Student: A tryptophan sits on a strand in the site this nanobody is modelled against. The target is the ribosomal silencing factor RsfS from Planctomycetaceae.

Target sequence: MTNATQTRVSKTDGQVTAIRSEAVVQRALENACRIANVCDEYRGLDTVVLDLTQVTPLFDYFVVTTGKSRRQLHAIADHSDDAMRDVGSQRRSTSGYETEWVCQDYGDVVLHVFSPDARNLYDLENLWADAPRVDWQAAVNNA

Starting nanobody: DVQLQASGGGSVQAGGSLRLSCVASQNISSINMIGWYRQVPGSQRERVALIINRLNNYAGSVEGRFTISRDNAKNSIYLQMNNLKPEDSAVYYCRAYDGREYWGQGTQVTVSS

The predicted pose of the binder on its target:
């Protein structure tokens, strides 16, 4: 394992857990941006990538987006899964697929696809207001 | 439909501890959100502690004193409440979301000074 940067420490319910390597976190970042790009391609609104690397060792990123219809929620979720499968990332679980909050957990990255009302109601961004946001559009545009 | 049964409330002196339990009628391992809210009469229910996926989130007023946990084998979640204060007195409700919202009937916690 190559250590090129600072050791990260995160707050996780009173636990301090294993330090993740820079390479693992970088791959998670690439995957989060990959999913965010899919959200944009399928016209997801207000796509945000939350950087949880200083919050917990369990997840690195949440990708949050909004779809206006059940069909759009499914399109975003399904095509994100296709993109992740193409790079060898195995989905650990899906919840809420038939609801207004679809959640797909890839271990390092979790995709949250909300209807507008569900996004406002559960407001994940406010629950983790201290988490930095990733400029995922800059990464996609430079490719 | 998910049915939730909350228990474990009671009366305790300030500085004491209580452990709340919430038993679900269905498997909760894949539910998007589950956790605890509380309500003082005349106020809206407020968040206490949530589990979203595998990540815990706490209201600032209880962080460091309360711990949420899940036992999937027993289909239950718990709230360990330590160093209780009179302002923690409320009815505590468990809540789950699987595409529809479910609330337990609540359990009363009373903390006397």

What surrounds that tryptophan?

Tutor: It is Trp101, numbering each chain sequentially rather than by an antibody scheme. All the structures here are computed, so every binding effect is a prediction, not a measurement. The binder's Asn32 and Met33 in CDR1, Ile52 in CDR2 and Tyr97 in CDR3 all rest against Trp101. Elsewhere in CDR2, Arg54 forms a salt bridge with target Asp105, Leu55 lies among aromatic rings, and Asn57 hydrogen-bonds to the backbone of target Leu127.

Student: Is binding worse or better with M33F?

Tutor: Far worse, by prediction. The binder's Met33 lies against target Trp101 and Tyr122, and with phenylalanine no reliable bound arrangement emerges. A rigid ring may not fit these surroundings as flexible methionine does.

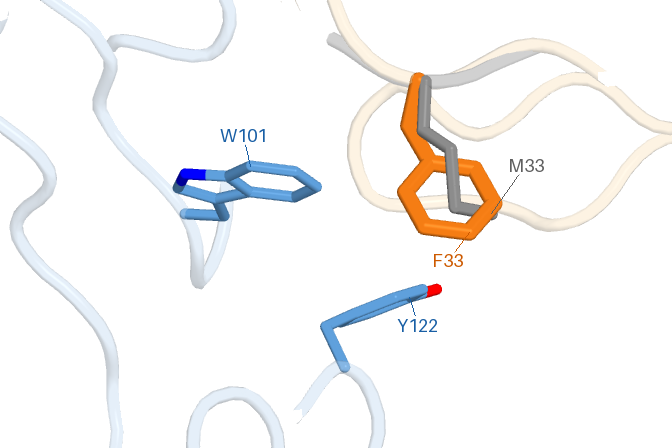
M33F beside target Trp101 and Tyr122, with the old side chain gray, the new one orange and target residues blue. The close-ups each come from a single predicted structure, whose polar contacts are dashed; the text follows the consensus of the predictions, so the two can differ.

Student: Can you tell me whether binding gets worse or better with N53V?

Tutor: Better, the models suggest. In CDR2, Asn53 touches target Cys103, while valine reaches Asp105 as well, although binder Glu101 loses its hydrogen bond to target Tyr122. A small nonpolar group may suit this strand surface. This mutant becomes the current lead.

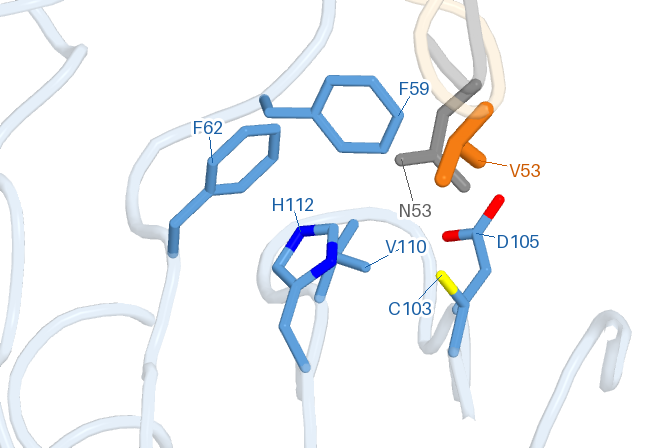
N53V among target Phe62, Cys103, Asp105 and Val110.

Student: How does N32T+I52L+L55M affect recognition of the target?

Tutor: Predicted recognition suffers greatly. Binder Thr32 keeps the hydrogen bond to target Ser95 but loses those to the Gly96 and Trp101 backbone, and binder positions 32 and 53 both leave Cys103. The new leucine adds target Phe62 and the methionine adds Leu58. The lost bonds may outweigh that packing, but no single change can be blamed.

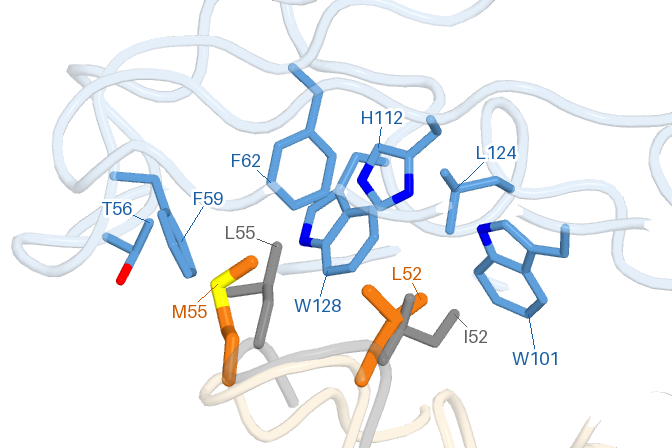
L55M and I52L near target Phe59, Phe62, Trp101 and Trp128.

Student: If R54K+Y97W were the only difference from the current lead, would binding remain the same?

Tutor: No, it is expected to fall sharply. Lysine preserves arginine's contacts with target Phe59 and Asp105. Tryptophan gains a hydrogen bond to target Tyr122 but loses Leu121, and binder Asn32 loses target Cys103. These modest shifts do not explain so large a drop.

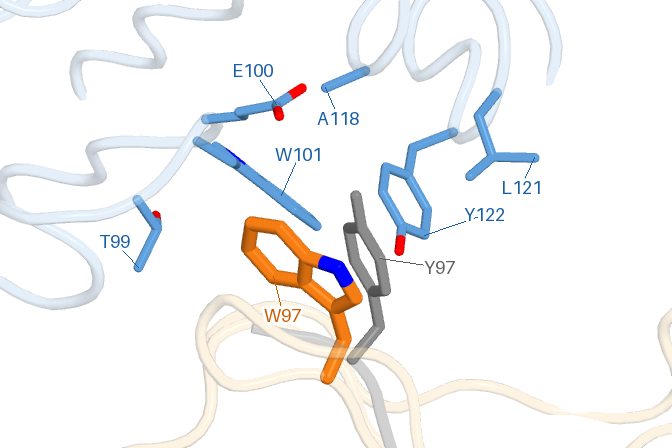
Y97W beside target Trp101, Leu121 and Tyr122.

Student: Is binding worse or better with R54Y+G99L?

Tutor: Far worse in the models, which cannot place the binder confidently. Tyrosine lacks the charge that paired with target Asp105, and leucine adds bulk where a CDR3 glycine only grazed target Thr99. Either could contribute.

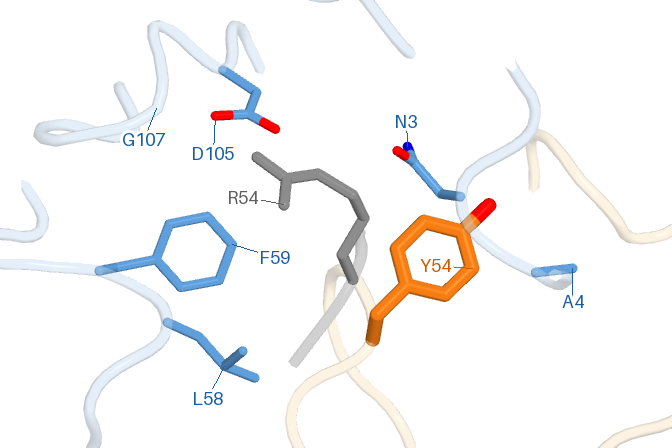
R54Y near target Phe59, Asp105 and Gly107.

Student: Does binding get worse or better with the R54S+N57Y mutant?

Tutor: Most likely far worse, with no dependable complex predicted. Serine cannot make the salt bridge, and tyrosine may be too large where the binder's asparagine met the backbone of target Leu127 and leaned on Trp128.

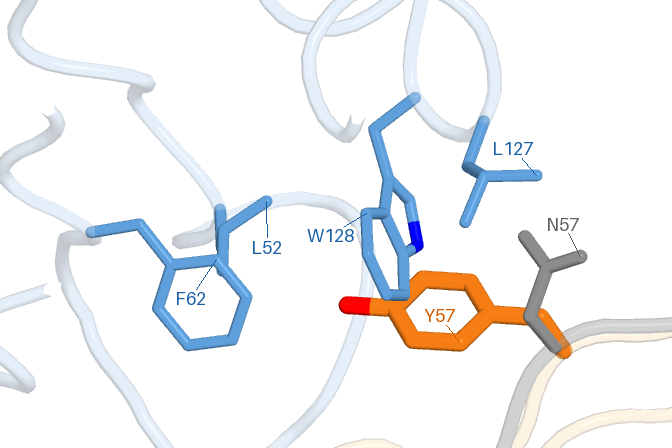
N57Y laid onto the earlier design's pose, near target Leu127 and Trp128.

Student: What does R54M+N57L do to recognition?

Tutor: Predicted recognition suffers badly, and the binder's placement is uncertain. These side chains are roughly the size of the originals, but neither can supply the polar link to target Asp105 or the Leu127 backbone. Filling the space seems insufficient.

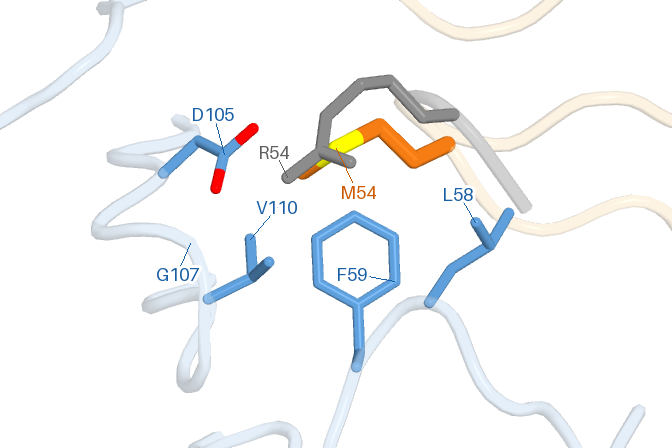
R54M laid onto the earlier design's pose, near target Phe59 and Asp105.

Student: With Y97E alone, would binding stay the same?

Tutor: No, it is predicted to decrease. The binder's Tyr97 contacts target Trp101, Leu121 and Tyr122. Glutamate hydrogen-bonds to Tyr122 but gives up the other two, suggesting that this largely nonpolar patch prefers a ring to a charge.

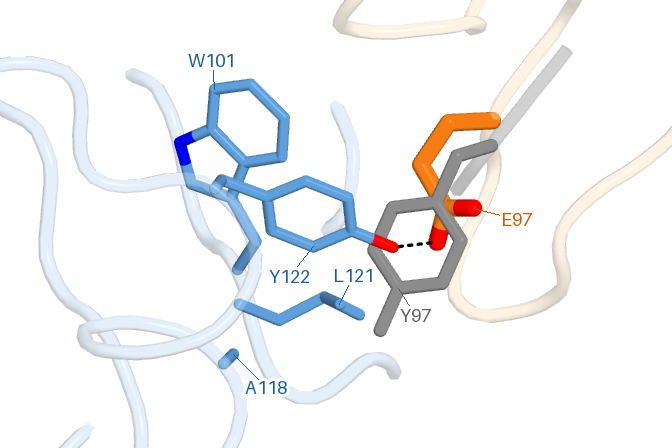
Y97E beside target Trp101, Leu121 and Tyr122.

Student: Is binding worse or better with L50G+R54L?

Tutor: Far worse, as computed, with no settled arrangement. The binder's Leu50 only brushes target Leu127, though glycine might loosen CDR2. Leucine at 54 also removes the charge facing target Asp105.

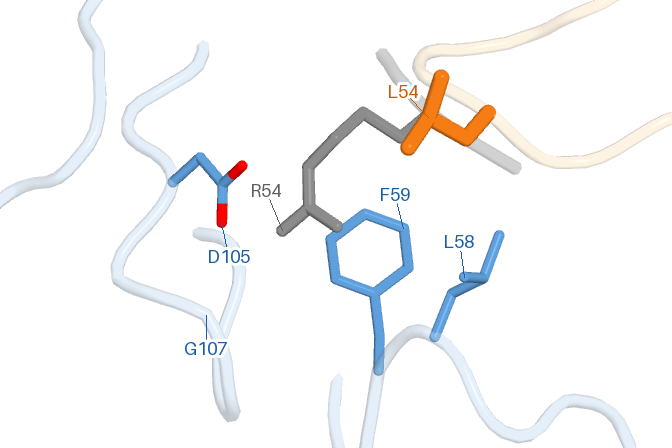
R54L near target Leu58, Phe59 and Asp105.

Student: Can you tell me which way binding goes with M33V+I52S+R54Y?

Tutor: Much worse, most likely, as no convincing complex is predicted. Two binder side chains that covered target Trp101 shrink, one becoming polar, and the salt-bridging arginine goes too. Their effects cannot be separated.

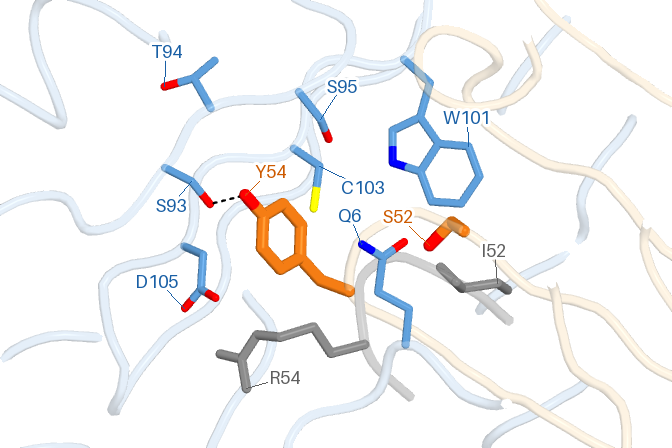
R54Y and I52S with target Ser95, Trp101, Cys103 and Asp105.

Student: Help me understand the effect of L50N+N57Y on recognition.

Tutor: It suffers heavily in the models, leaving the new contacts unknown. Both binder positions face target Leu127. Asparagine puts a polar group near that leucine, while tyrosine may disrupt the hydrogen bond to its backbone. Keeping binder Arg54 is evidently not enough.

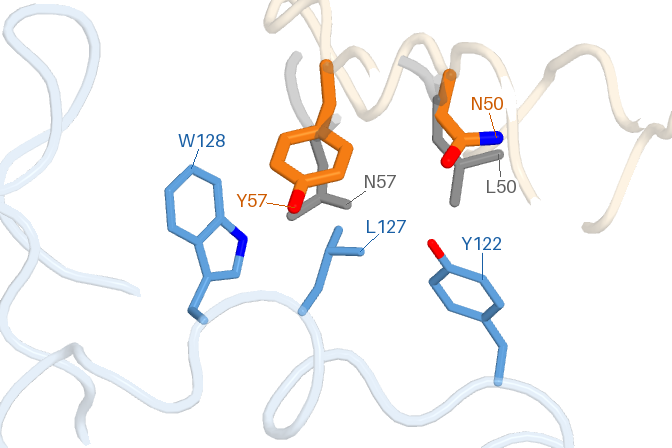
N57Y and L50N near target Tyr122, Leu127 and Trp128.

Student: If N32Y were the only difference, would binding remain the same?

Tutor: Yes, about the same is predicted. Tyrosine lies over target Ser95, Gly96, Trp101 and Cys103, keeping the Trp101 backbone bond but losing those to Ser95 and Gly96. Gains elsewhere, including a bond from binder Arg54 to the backbone of target Gly107, may compensate. The current lead still carries only N53V.

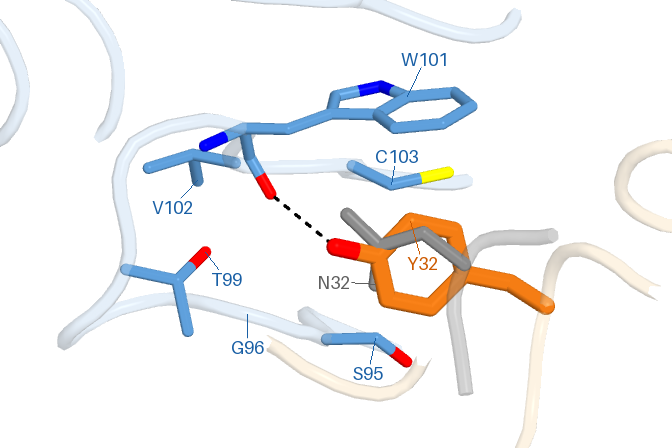
N32Y beside target Ser95, Gly96, Trp101 and Cys103.

Student: Is binding worse or better with S30R+R54I?

Tutor: Far worse by prediction, with no trustworthy placement. A long, charged arginine replaces a CDR1 serine that hardly reaches target Ser95, and isoleucine cannot pair with target Asp105. The lost salt bridge is a plausible cause, though it is not isolated.

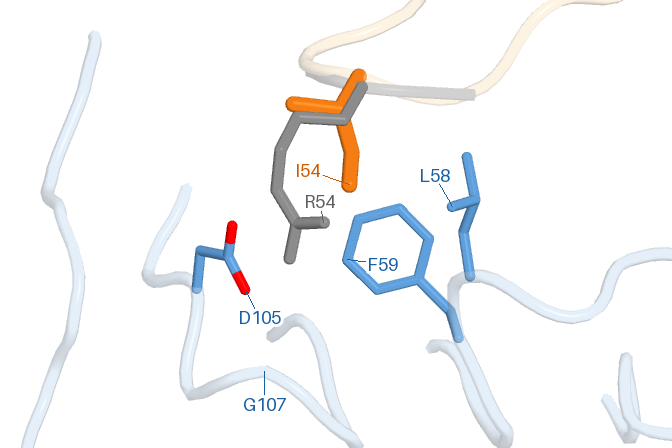
R54I laid onto the earlier design's pose, near target Phe59 and Asp105.

Student: Does binding get worse or better with N32Y+M33F+I52V?

Tutor: Better, the predictions indicate. Binder Tyr32 covers the target from Ser95 across to Cys103, and Phe33 takes over methionine's contacts with Trp101 and Tyr122. Binder Val52 withdraws from target Trp101 and gains Phe62, keeping Leu124 and Trp128. Alone, M33F fared far worse in the starting design and N32Y was neutral, so perhaps the smaller valine makes room for phenylalanine. All three join N53V in the current lead.

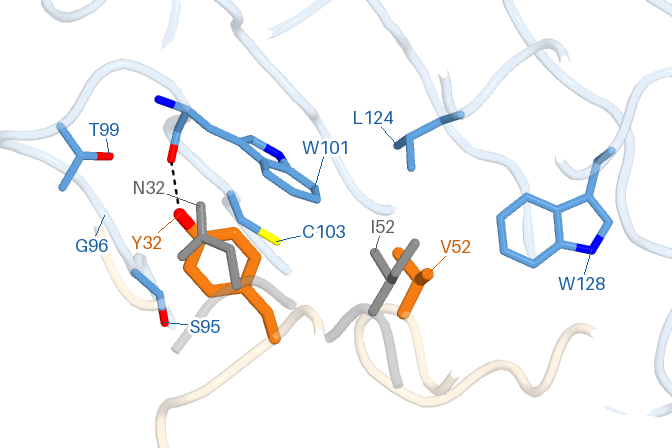
N32Y and I52V with target Ser95, Trp101, Leu124 and Trp128.

Student: How does S29D+D98R affect recognition?

Tutor: Predicted recognition improves. Neither new residue, in CDR1 and CDR3 respectively, holds a steady target contact, and the binder's old Asp98 only skimmed target Thr99. However, binder Tyr97 gains hydrogen bonds to target Thr99 and the Trp101 backbone, so the effect may be indirect, through loop shape. Both changes are carried forward.

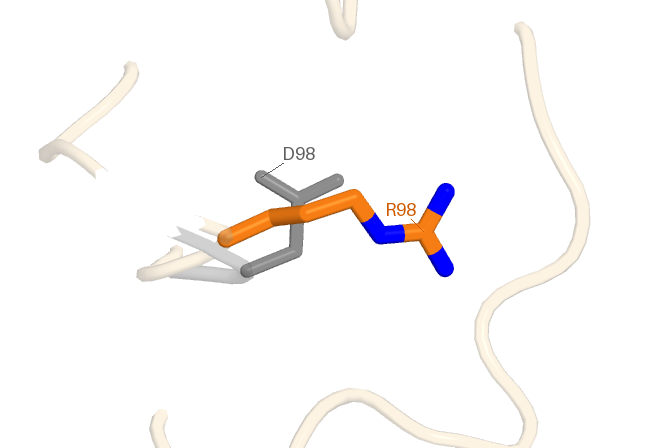
D98R, with no target residue close enough to be drawn.

Student: Would binding stay the same with just V52Y?

Tutor: No, it is expected to drop steeply, and no clear complex emerges. The binder's Val52 nestles among target Phe62, Leu124 and Trp128, where tyrosine probably has too little room.

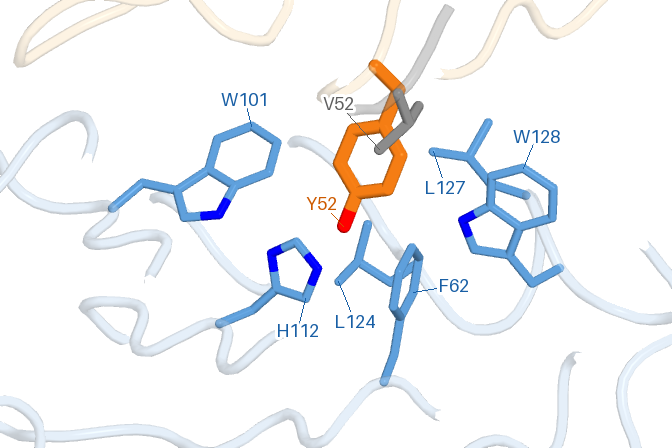
V52Y among target Phe62, Trp101, Leu124 and Trp128.

Student: Is binding worse or better with V53N+L55I?

Tutor: Far worse, as modelled. In the current lead, binder Val53 sits against target Phe62 and Val110. Asparagine keeps both and adds a hydrogen bond to His112. Isoleucine at 55 retains target Thr56, Phe62 and Trp128 but loses Leu52 and Phe59. Burying an amide, altering the branching at 55, or both may be costly.

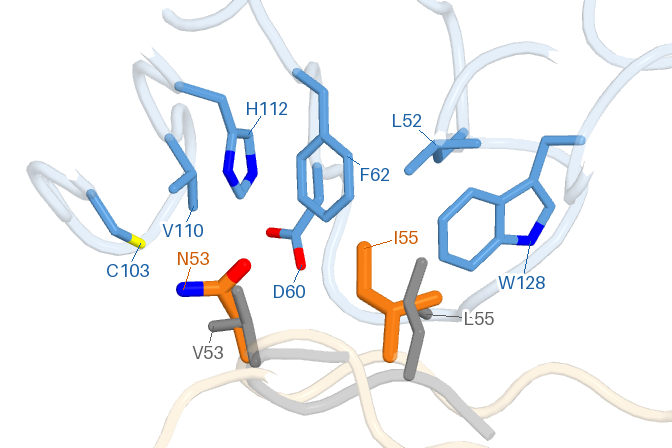
L55I and V53N near target Phe62, Val110, His112 and Trp128.

Student: Which design comes out best overall?

Tutor: The one carrying S29D+N32Y+M33F+I52V+N53V+D98R. It is predicted to bind far better than the start, with a confidently modelled interface.

Final sequence: DVQLQASGGGSVQAGGSLRLSCVASQNIDSIYFIGWYRQVPGSQRERVALIVVRLNNYAGSVEGRFTISRDNAKNSIYLQMNNLKPEDSAVYYCRAYRGREYWGQGTQVTVSS

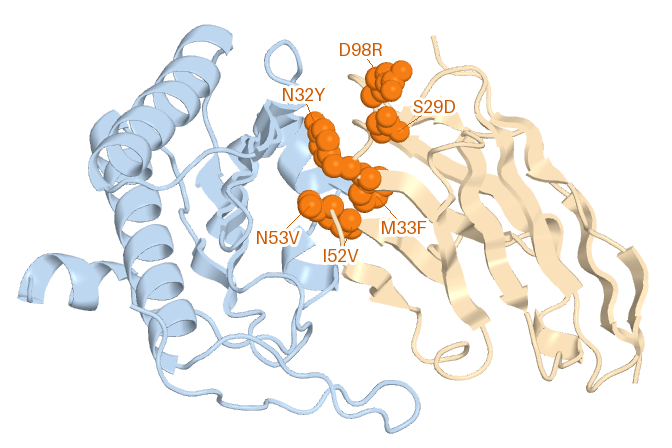
The whole final complex, with the target pale blue, the binder pale orange and side chains that differ from the start as orange spheres.

Student: What does this target want from a binder?

Tutor: The predictions favor aromatic rings around target Trp101, supplied by binder Tyr32, Phe33 and Tyr97, with the last two also meeting target Tyr122. Phe33 is favored only alongside other changes, possibly because it needs a smaller neighbour at 52. In CDR2, they favor compact nonpolar side chains: Val52, Val53 and Leu55 together cover the patch around target Phe62 and Trp128.

They also favor keeping two polar links, binder Arg54 to target Asp105 and binder Asn57 to the backbone of target Leu127. Every mutant replacing either fares far worse, even with lysine at 54, though each carries other changes too. Binder Asp29 and Arg98 are favored as a pair, apparently indirectly.

The models argue against a bulky ring at binder position 52, glutamate at 97, and assuming that a new hydrogen bond will repay lost packing.